# Designing a minibinder for a VapC45 PIN-like domain protein

The target is a VapC45 PIN-like domain-containing protein from Burkholderiaceae.

Target sequence: MHALYLKHRPDVELVKCEWIHLLSTGSVDRDLLWKMLSTIGSADVVIHVRRKIGDFLPIEPAIAFIGEHIGKGQMLVSDRAFTNFVVVAHNGVAATWPQCLTRSRIDLLPRAPNATAI

Starting binder sequence: NRRKILKEQIKELKKVSPEIAKDFFELVKKIGDKALTSKNITDEEKEILAKMYEKLFGGKTTKERNELSKKHPKLQPVMVLMEFAYNDYYYN

Folding the sequences together gives this model.
């Protein structure tokens, strides 16, 4: 996981992206994170936090994993081809890359397909 | 547009910490028009930014760091820059 991260991590222009607050009262806004992860365009995501902390998960379990690990390191979330990313910072903000979508653009995305888990 | 963003960061940082604002001003003078990306920050630049991160966020919980970030929405560019440099300096 870490070797793949180092090989494939994007060169993000940090000051140009809109960084979106994921944390609401200390917990992850799950609907917002679902929408951001959906921009990756795959059913499963590769997650890197740091050496020896990472996983490959479907989006729903990935949301729980990301929420558990915010503040333990910067997270990089991607498809297996390393084409589209969600970058999650220590302080609980995130951006889409290379799309660099605004919060208002993300808010327009479809909600999680979770008719039963709500 | 980058230079304008960085100048605004210095201005907003002065409201929070004149010391950190001075550190960032000196860094911006050295880097000139260089894009600050996750891969082109030098080791010297990373160290400076990582120390700024420690001054601003050191000893805080994730909740406290998030609240500080929300309190200063205009500082997101420099705060993210510091966080990326801090992570890279200490964990990569």
């Amino acid at each position: 996981m870490h070797a793949l991260y180092l090989k494939h991590r994007p060169d993000v222009e940090l000051v140009k992206c809109e960084w979106i607050h994921l944390l609401s009262t200390g917990s992850v806004d799950r609907d917002l994170l679902w929408k951001m992860l959906s921009t990756i365009g795959s059913a499963d995501v590769v997650i890197h936090v740091r050496r020896k902390i990472g996983d490959f998960l479907p989006i729903e379990p990935a949301i729980a994993f990301i929420g558990e690990h915010i503040g333990k390191g910067q997270m990089l979330v991607s498809d297996r081809a390393f084409t589209n990313f969600v970058v999650v910072a220590h302080n609980g903000v995130a951006a889409t890359w290379p799309q660099c979508l605004t919060r208002s653009r993300i808010d327009l995305l479809p909600r999680a397909p979770n008719a039963t888990a709500i | 547009n980058r230079r304008k963003i960085l100048k605004e960061q210095i201005k907003e940082l002065k409201k929070v910490s004149p010391e950190i604002a001075k550190d960032f001003f000196e860094l911006v003078k050295k880097i000139g028009d260089k894009a600050l990306t996750s891969k082109n920050i030098t080791d010297e630049e990373k160290e400076i930014l990582a120390k700024m991160y420690e001054k601003l966020f050191g000893g805080k919980t994730t909740k406290e760091r998030n609240e500080l970030s929300k309190k200063h929405p205009k500082l997101q560019p420099v705060m993210v820059l510091m966080e990326f440099a801090y992570n890279d300096y200490y964990y990569n």

All structures and effects on binding described here were computed, and none was measured.

## The binder's loop and the edge of helix 5

The first design made the substitution S38W in a binder loop, and predicted affinity stayed about the same. The serine side chain had hydrogen-bonded to the backbone of target P10 and V12. Tryptophan gave up those bonds and lay against target R9, P10 and V12, while the loop's own backbone bonds remained. The added surface may have offset the lost polar contacts. The starting design stayed the running best.

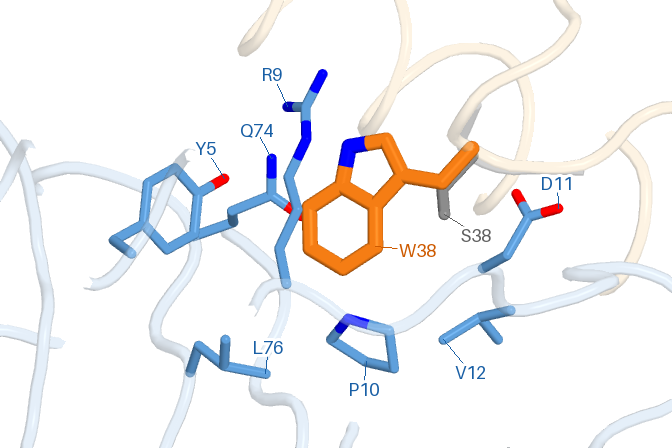
S38W near target R9, P10, D11 and V12, with the old side chain in gray, the new one in orange and target residues in blue. The close-ups each come from a single predicted structure, whose polar contacts are dashed; the description keeps to bonds found in a majority of the models.

Y86S, in binder helix 5, also left predicted affinity essentially unchanged. The tyrosine had rested against target H90, and the much smaller serine found no lasting partner, which suggests that the ring contributed little. The substitution was not kept.

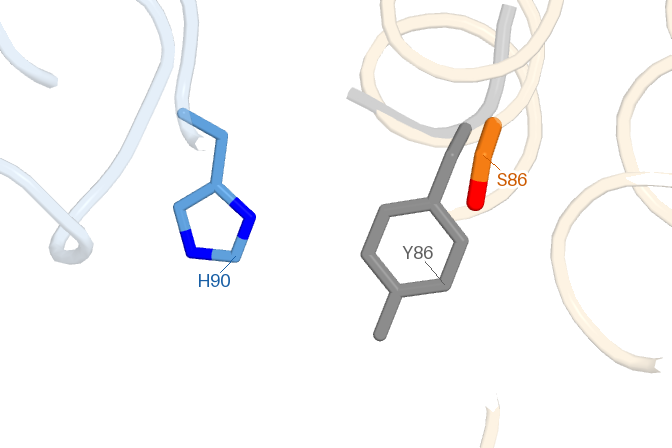
Y86S beside target H90.

Back in the loop, S38T outperformed the starting design in silico. Threonine kept serine's hydrogen bonds to the backbone of target P10 and V12 and added contacts with L14 and W97. With both a hydroxyl and a methyl group, it probably gained nonpolar contact without the trade that tryptophan had made. This design became the running best.

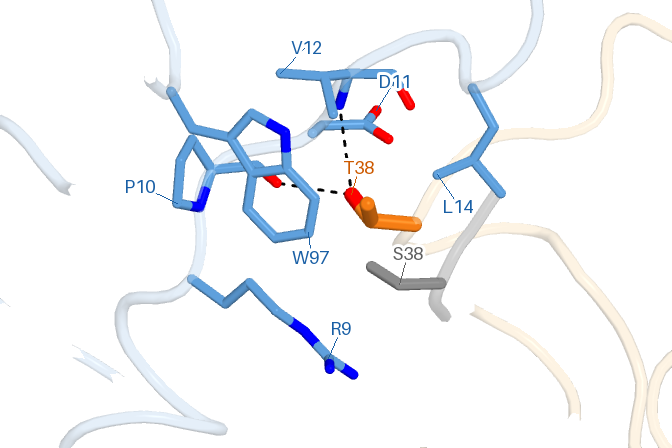
S38T among target P10, D11, V12, L14 and W97.

## Charged residues across the interface

The next design combined R2K, Y53R and D88S, and predicted affinity decreased sharply. In the running best, binder R2 formed a salt bridge with target E13 while sitting near the like-charged K16, Y53 grazed target H90, and D88 paired with target R9. The variant could not be placed reliably on the target. Removing the charge at 88 is a plausible cause, but the three substitutions could not be separated, and all were dropped.

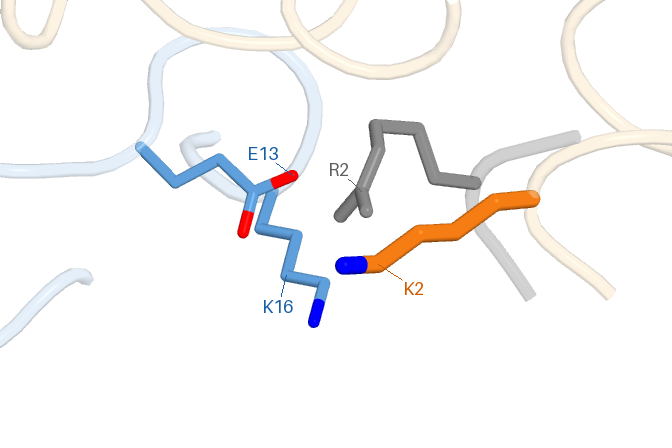
R2K near target E13 and K16, with the variant laid onto the earlier design's pose.

E83M, in helix 5, was expected to reduce affinity greatly. The glutamate had lain against target A89 and H90, hydrogen-bonding to H90 and N91, and with methionine no dependable binding arrangement emerged. Methionine is similar in length but has no carboxylate, so this site seems to need polar bonding as well as bulk. The glutamate stayed.

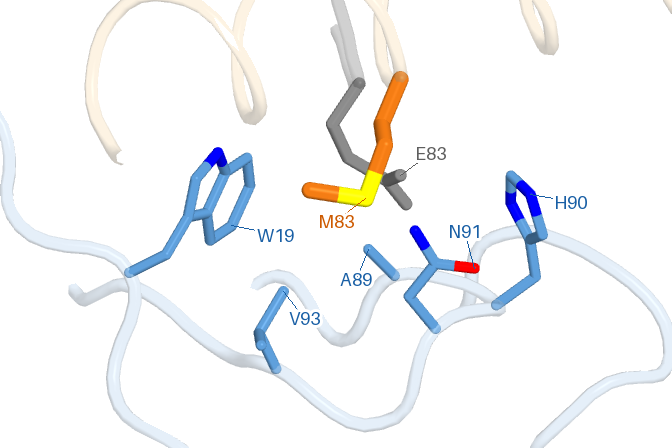
E83M near target A89, H90 and N91, overlaid on the earlier design's pose.

With R65K in helix 4, predicted affinity increased. Both arginine and lysine leaned on target N91, so the local contact did not explain the gain. Elsewhere, binder Q76 gained a hydrogen bond to target N91 and binder L36 reached target V15, while T38 lost touch with target W97. The slimmer lysine may have let the binder settle differently. R65K joined S38T in the running best.

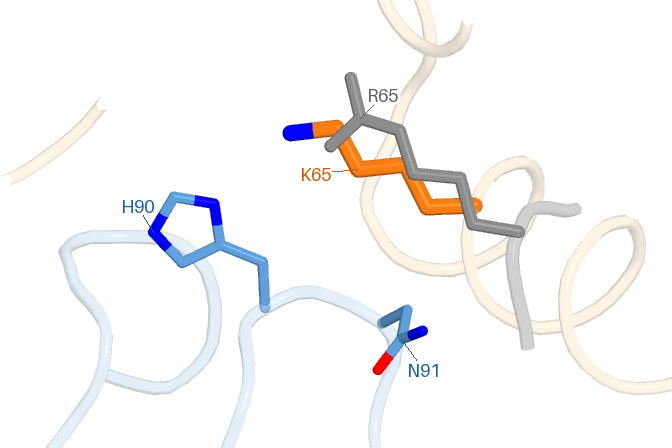
R65K beside target H90 and N91.

## The face of helix 5

E83D underperformed the running best in silico. Aspartate kept the charge, the contacts with target A89 and H90, and the hydrogen bonds to Q74 and the H90 backbone. It added a bond to the H90 side chain but lost the one to the N91 backbone, and the bonds from binder Y53 to target H90 and from binder Q76 to target N91 also disappeared. The shorter acid apparently fitted these surroundings less well, and this design was set aside.

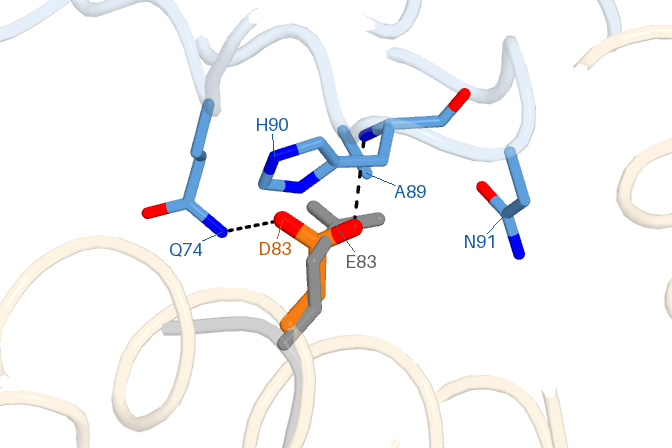
E83D among target Q74, A89, H90 and N91.

One helical turn along, N87A was expected to hurt binding. The asparagine had sat against target G73 and H90 and hydrogen-bonded to H90, whereas alanine only brushed Q74. A methyl group has neither the reach nor the bonding ability of an amide, which probably accounts for the loss. Binder N87 was retained.

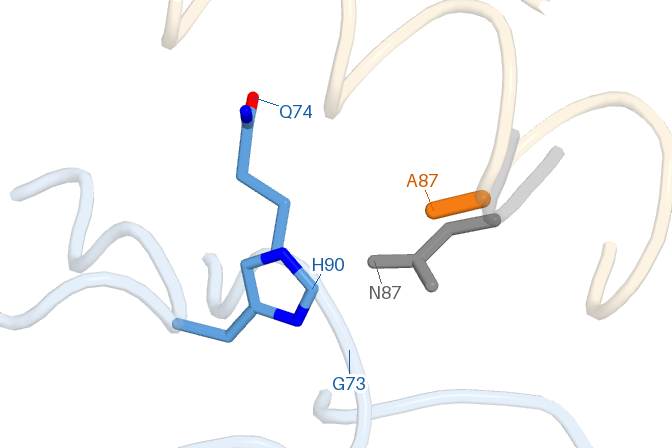
N87A near target G73, Q74 and H90.

D88P brought a steep decrease in predicted affinity. The aspartate had formed a salt bridge with target R9, and the proline variant had no trustworthy modelled position. Both designs that removed this acid fared badly, consistent with an important charge pair. However, proline also disrupts a helix's backbone hydrogen bonding, so the damage may have been structural too. D88 stayed.

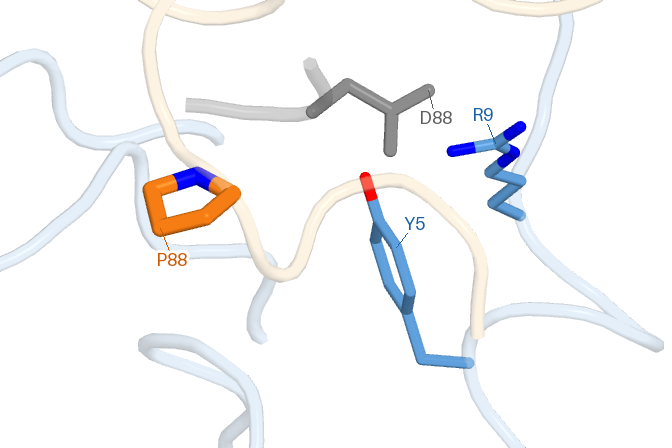
D88P near target Y5 and R9, with the variant placed on the earlier design's pose.

A design carrying V80F, L81W and Y91D fell far behind the running best in silico. Binder V80 had nestled against target L14 and W19, L81 against L14, and Y91 against target R50. How the variant would bind was left uncertain. Two larger aromatic side chains may have overfilled a snug hydrophobic patch, though the change at 91 could also have contributed. None was carried forward.

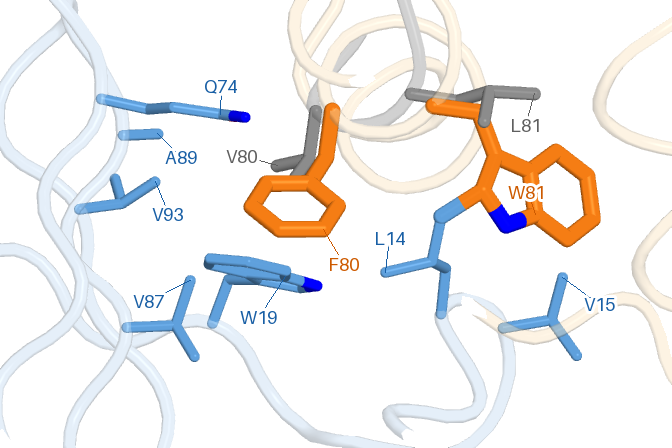
V80F and L81W near target L14, V15, W19 and V87.

## The loop contacts and position 83

K39E, in the binder loop, was expected to reduce affinity. Lysine and glutamate both touched target D11 and hydrogen-bonded to it through their backbone. Since those contacts were unchanged, charge is the likely explanation: the substitution put an acid next to an acid. The lysine was kept.

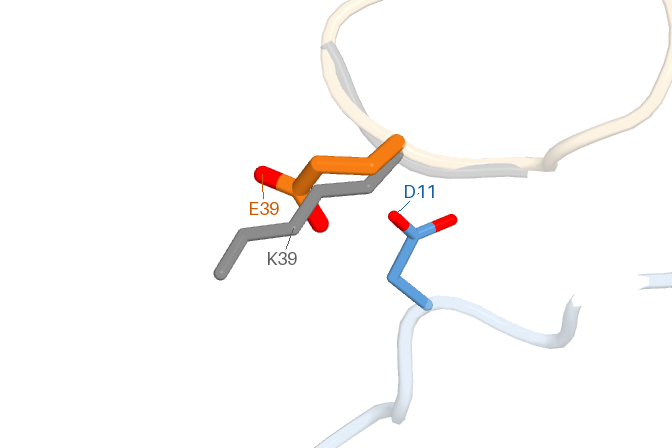
K39E beside target D11.

Predicted affinity dropped heavily with E83K. The glutamate had been hydrogen-bonding to target Q74 and the backbone of H90 and N91, and the lysine variant yielded no reliable complex. Lysine can donate hydrogen bonds but cannot accept them, so this result, like that for methionine, suggests that the site prefers an acceptor. The running best was unchanged.

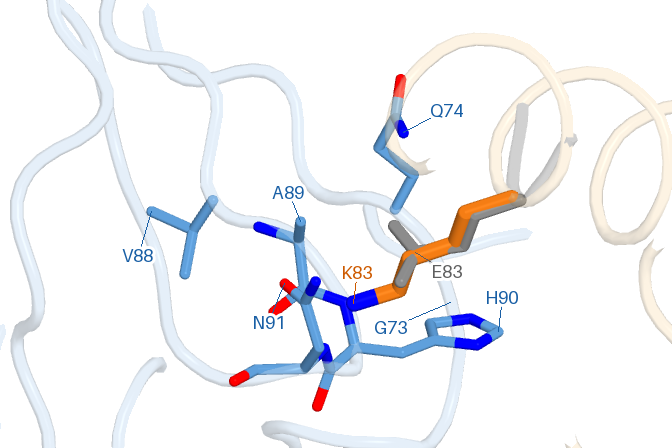
E83K near target Q74, A89, H90 and N91, superimposed on the earlier design's pose.

L36V underperformed in silico. Binder L36 had touched target V15 and formed a backbone-to-backbone hydrogen bond with L14. Valine made only glancing contact with target V12, E13 and L14. Being shorter and branched close to the backbone, it may have shifted the loop away from this stretch of the target. Leucine remained.

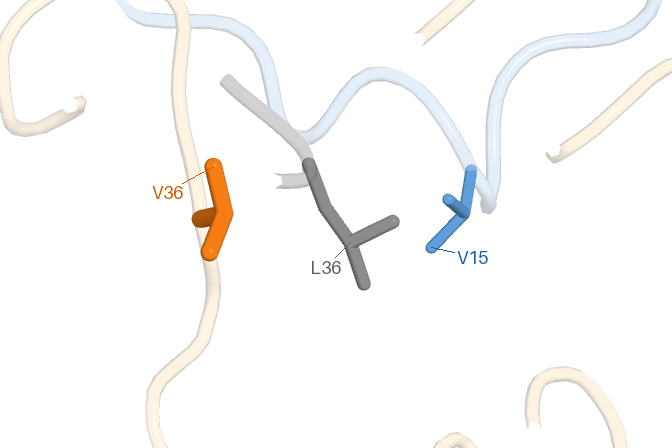
L36V beside target V15.

Together, T38D, N66F and P77K were expected to hurt binding badly. At 38, aspartate lost threonine's hydrogen bonds and its contact with target L14, and only skimmed R9 and P10. F66 still touched target L23 but lacked asparagine's bond to the N91 backbone. K77 traded proline's contact with target L14 for bonds to the backbone of V15 and C17. The loop's loosened hold, with a new acid near target D11, is a plausible cause, though no substitution was isolated. All three were discarded.

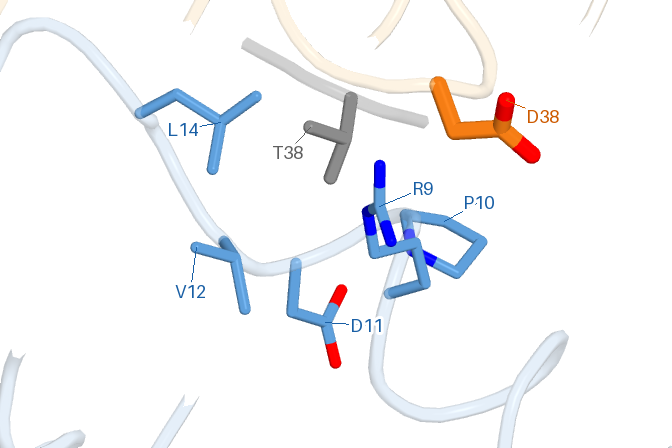
T38D near target R9, P10, D11, V12 and L14.

## Helix 4 and the target's H90 loop

The combination of K63D, N66S and E83D was expected to enhance affinity. Binder K63 had no regular partner, while D63 lightly touched target L23 and G26. S66 stayed against L23 but gave up the bond to the target N91 backbone. D83 made the same contacts it had made as a lone substitution. Elsewhere, binder T62 met target I70, and binder F84 gained contacts with target V12 and L14.

E83D alone had underperformed against this same running best, so the gain presumably required one or both helix 4 substitutions, perhaps by reseating the binder. The three were carried forward together.

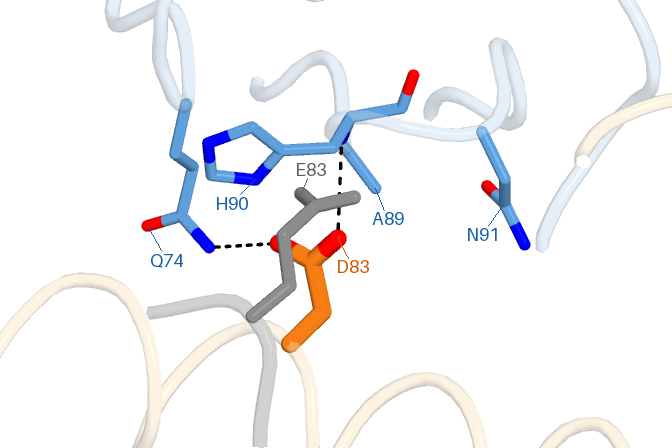
E83D among target Q74, A89, H90 and N91.

On that background, D83H decreased predicted affinity. Histidine kept the contacts with target A89 and H90 and the bond to the H90 backbone, but lost aspartate's hydrogen bonds to the Q74 and H90 side chains. Binder F84 also slipped away from target V12, W19 and V87. The ring seems to have been a poor substitute for a carboxylate, and D83 stayed.

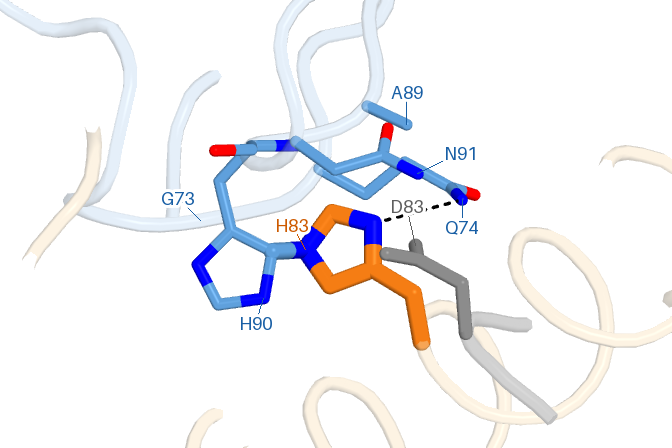
D83H among target Q74, A89, H90 and N91.

## What this target wants from a binder

The best design overall carried S38T, K63D, R65K, N66S and E83D. It far outperformed the starting design in silico, with a confidently predicted interface.

Final binder sequence: NRRKILKEQIKELKKVSPEIAKDFFELVKKIGDKALTTKNITDEEKEILAKMYEKLFGGKTTDEKSELSKKHPKLQPVMVLMDFAYNDYYYN

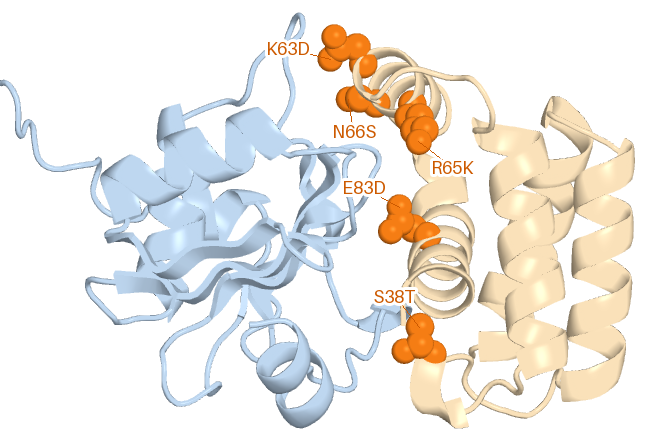
The final complex, with the target in pale blue, the binder in pale orange and side chains that differ from the start as orange spheres.

The predictions favor a binder anchored by helix 5. In the final model, binder V80, L81 and F84 covered a hydrophobic patch around target L14 and W19, with F84 also reaching V12 and V87. Nonpolar side chains of these sizes appear suitable, and enlarging 80 and 81 looks risky, although that was tried only alongside another substitution.

Beside that patch, the predictions favor an acid at binder position 83 to bond with target Q74 and H90. Glutamate did better in the direct comparison, and aspartate came through only in company with K63D and N66S. Methionine, lysine and histidine are best avoided there. Binder N87 supplies a useful amide, and D88 should keep its charge opposite target R9, with no proline in its place. The ring at 86 appears dispensable.

In helix 4, the predictions favor lysine over arginine at 65, next to target N91, and support D63 and S66 near target L23 as part of their combination. In the binder loop, they favor leucine over valine at 36 and threonine at 38, although these preferences were found before the last shift in contacts. At 39, they favor keeping lysine and avoiding an acid opposite target D11.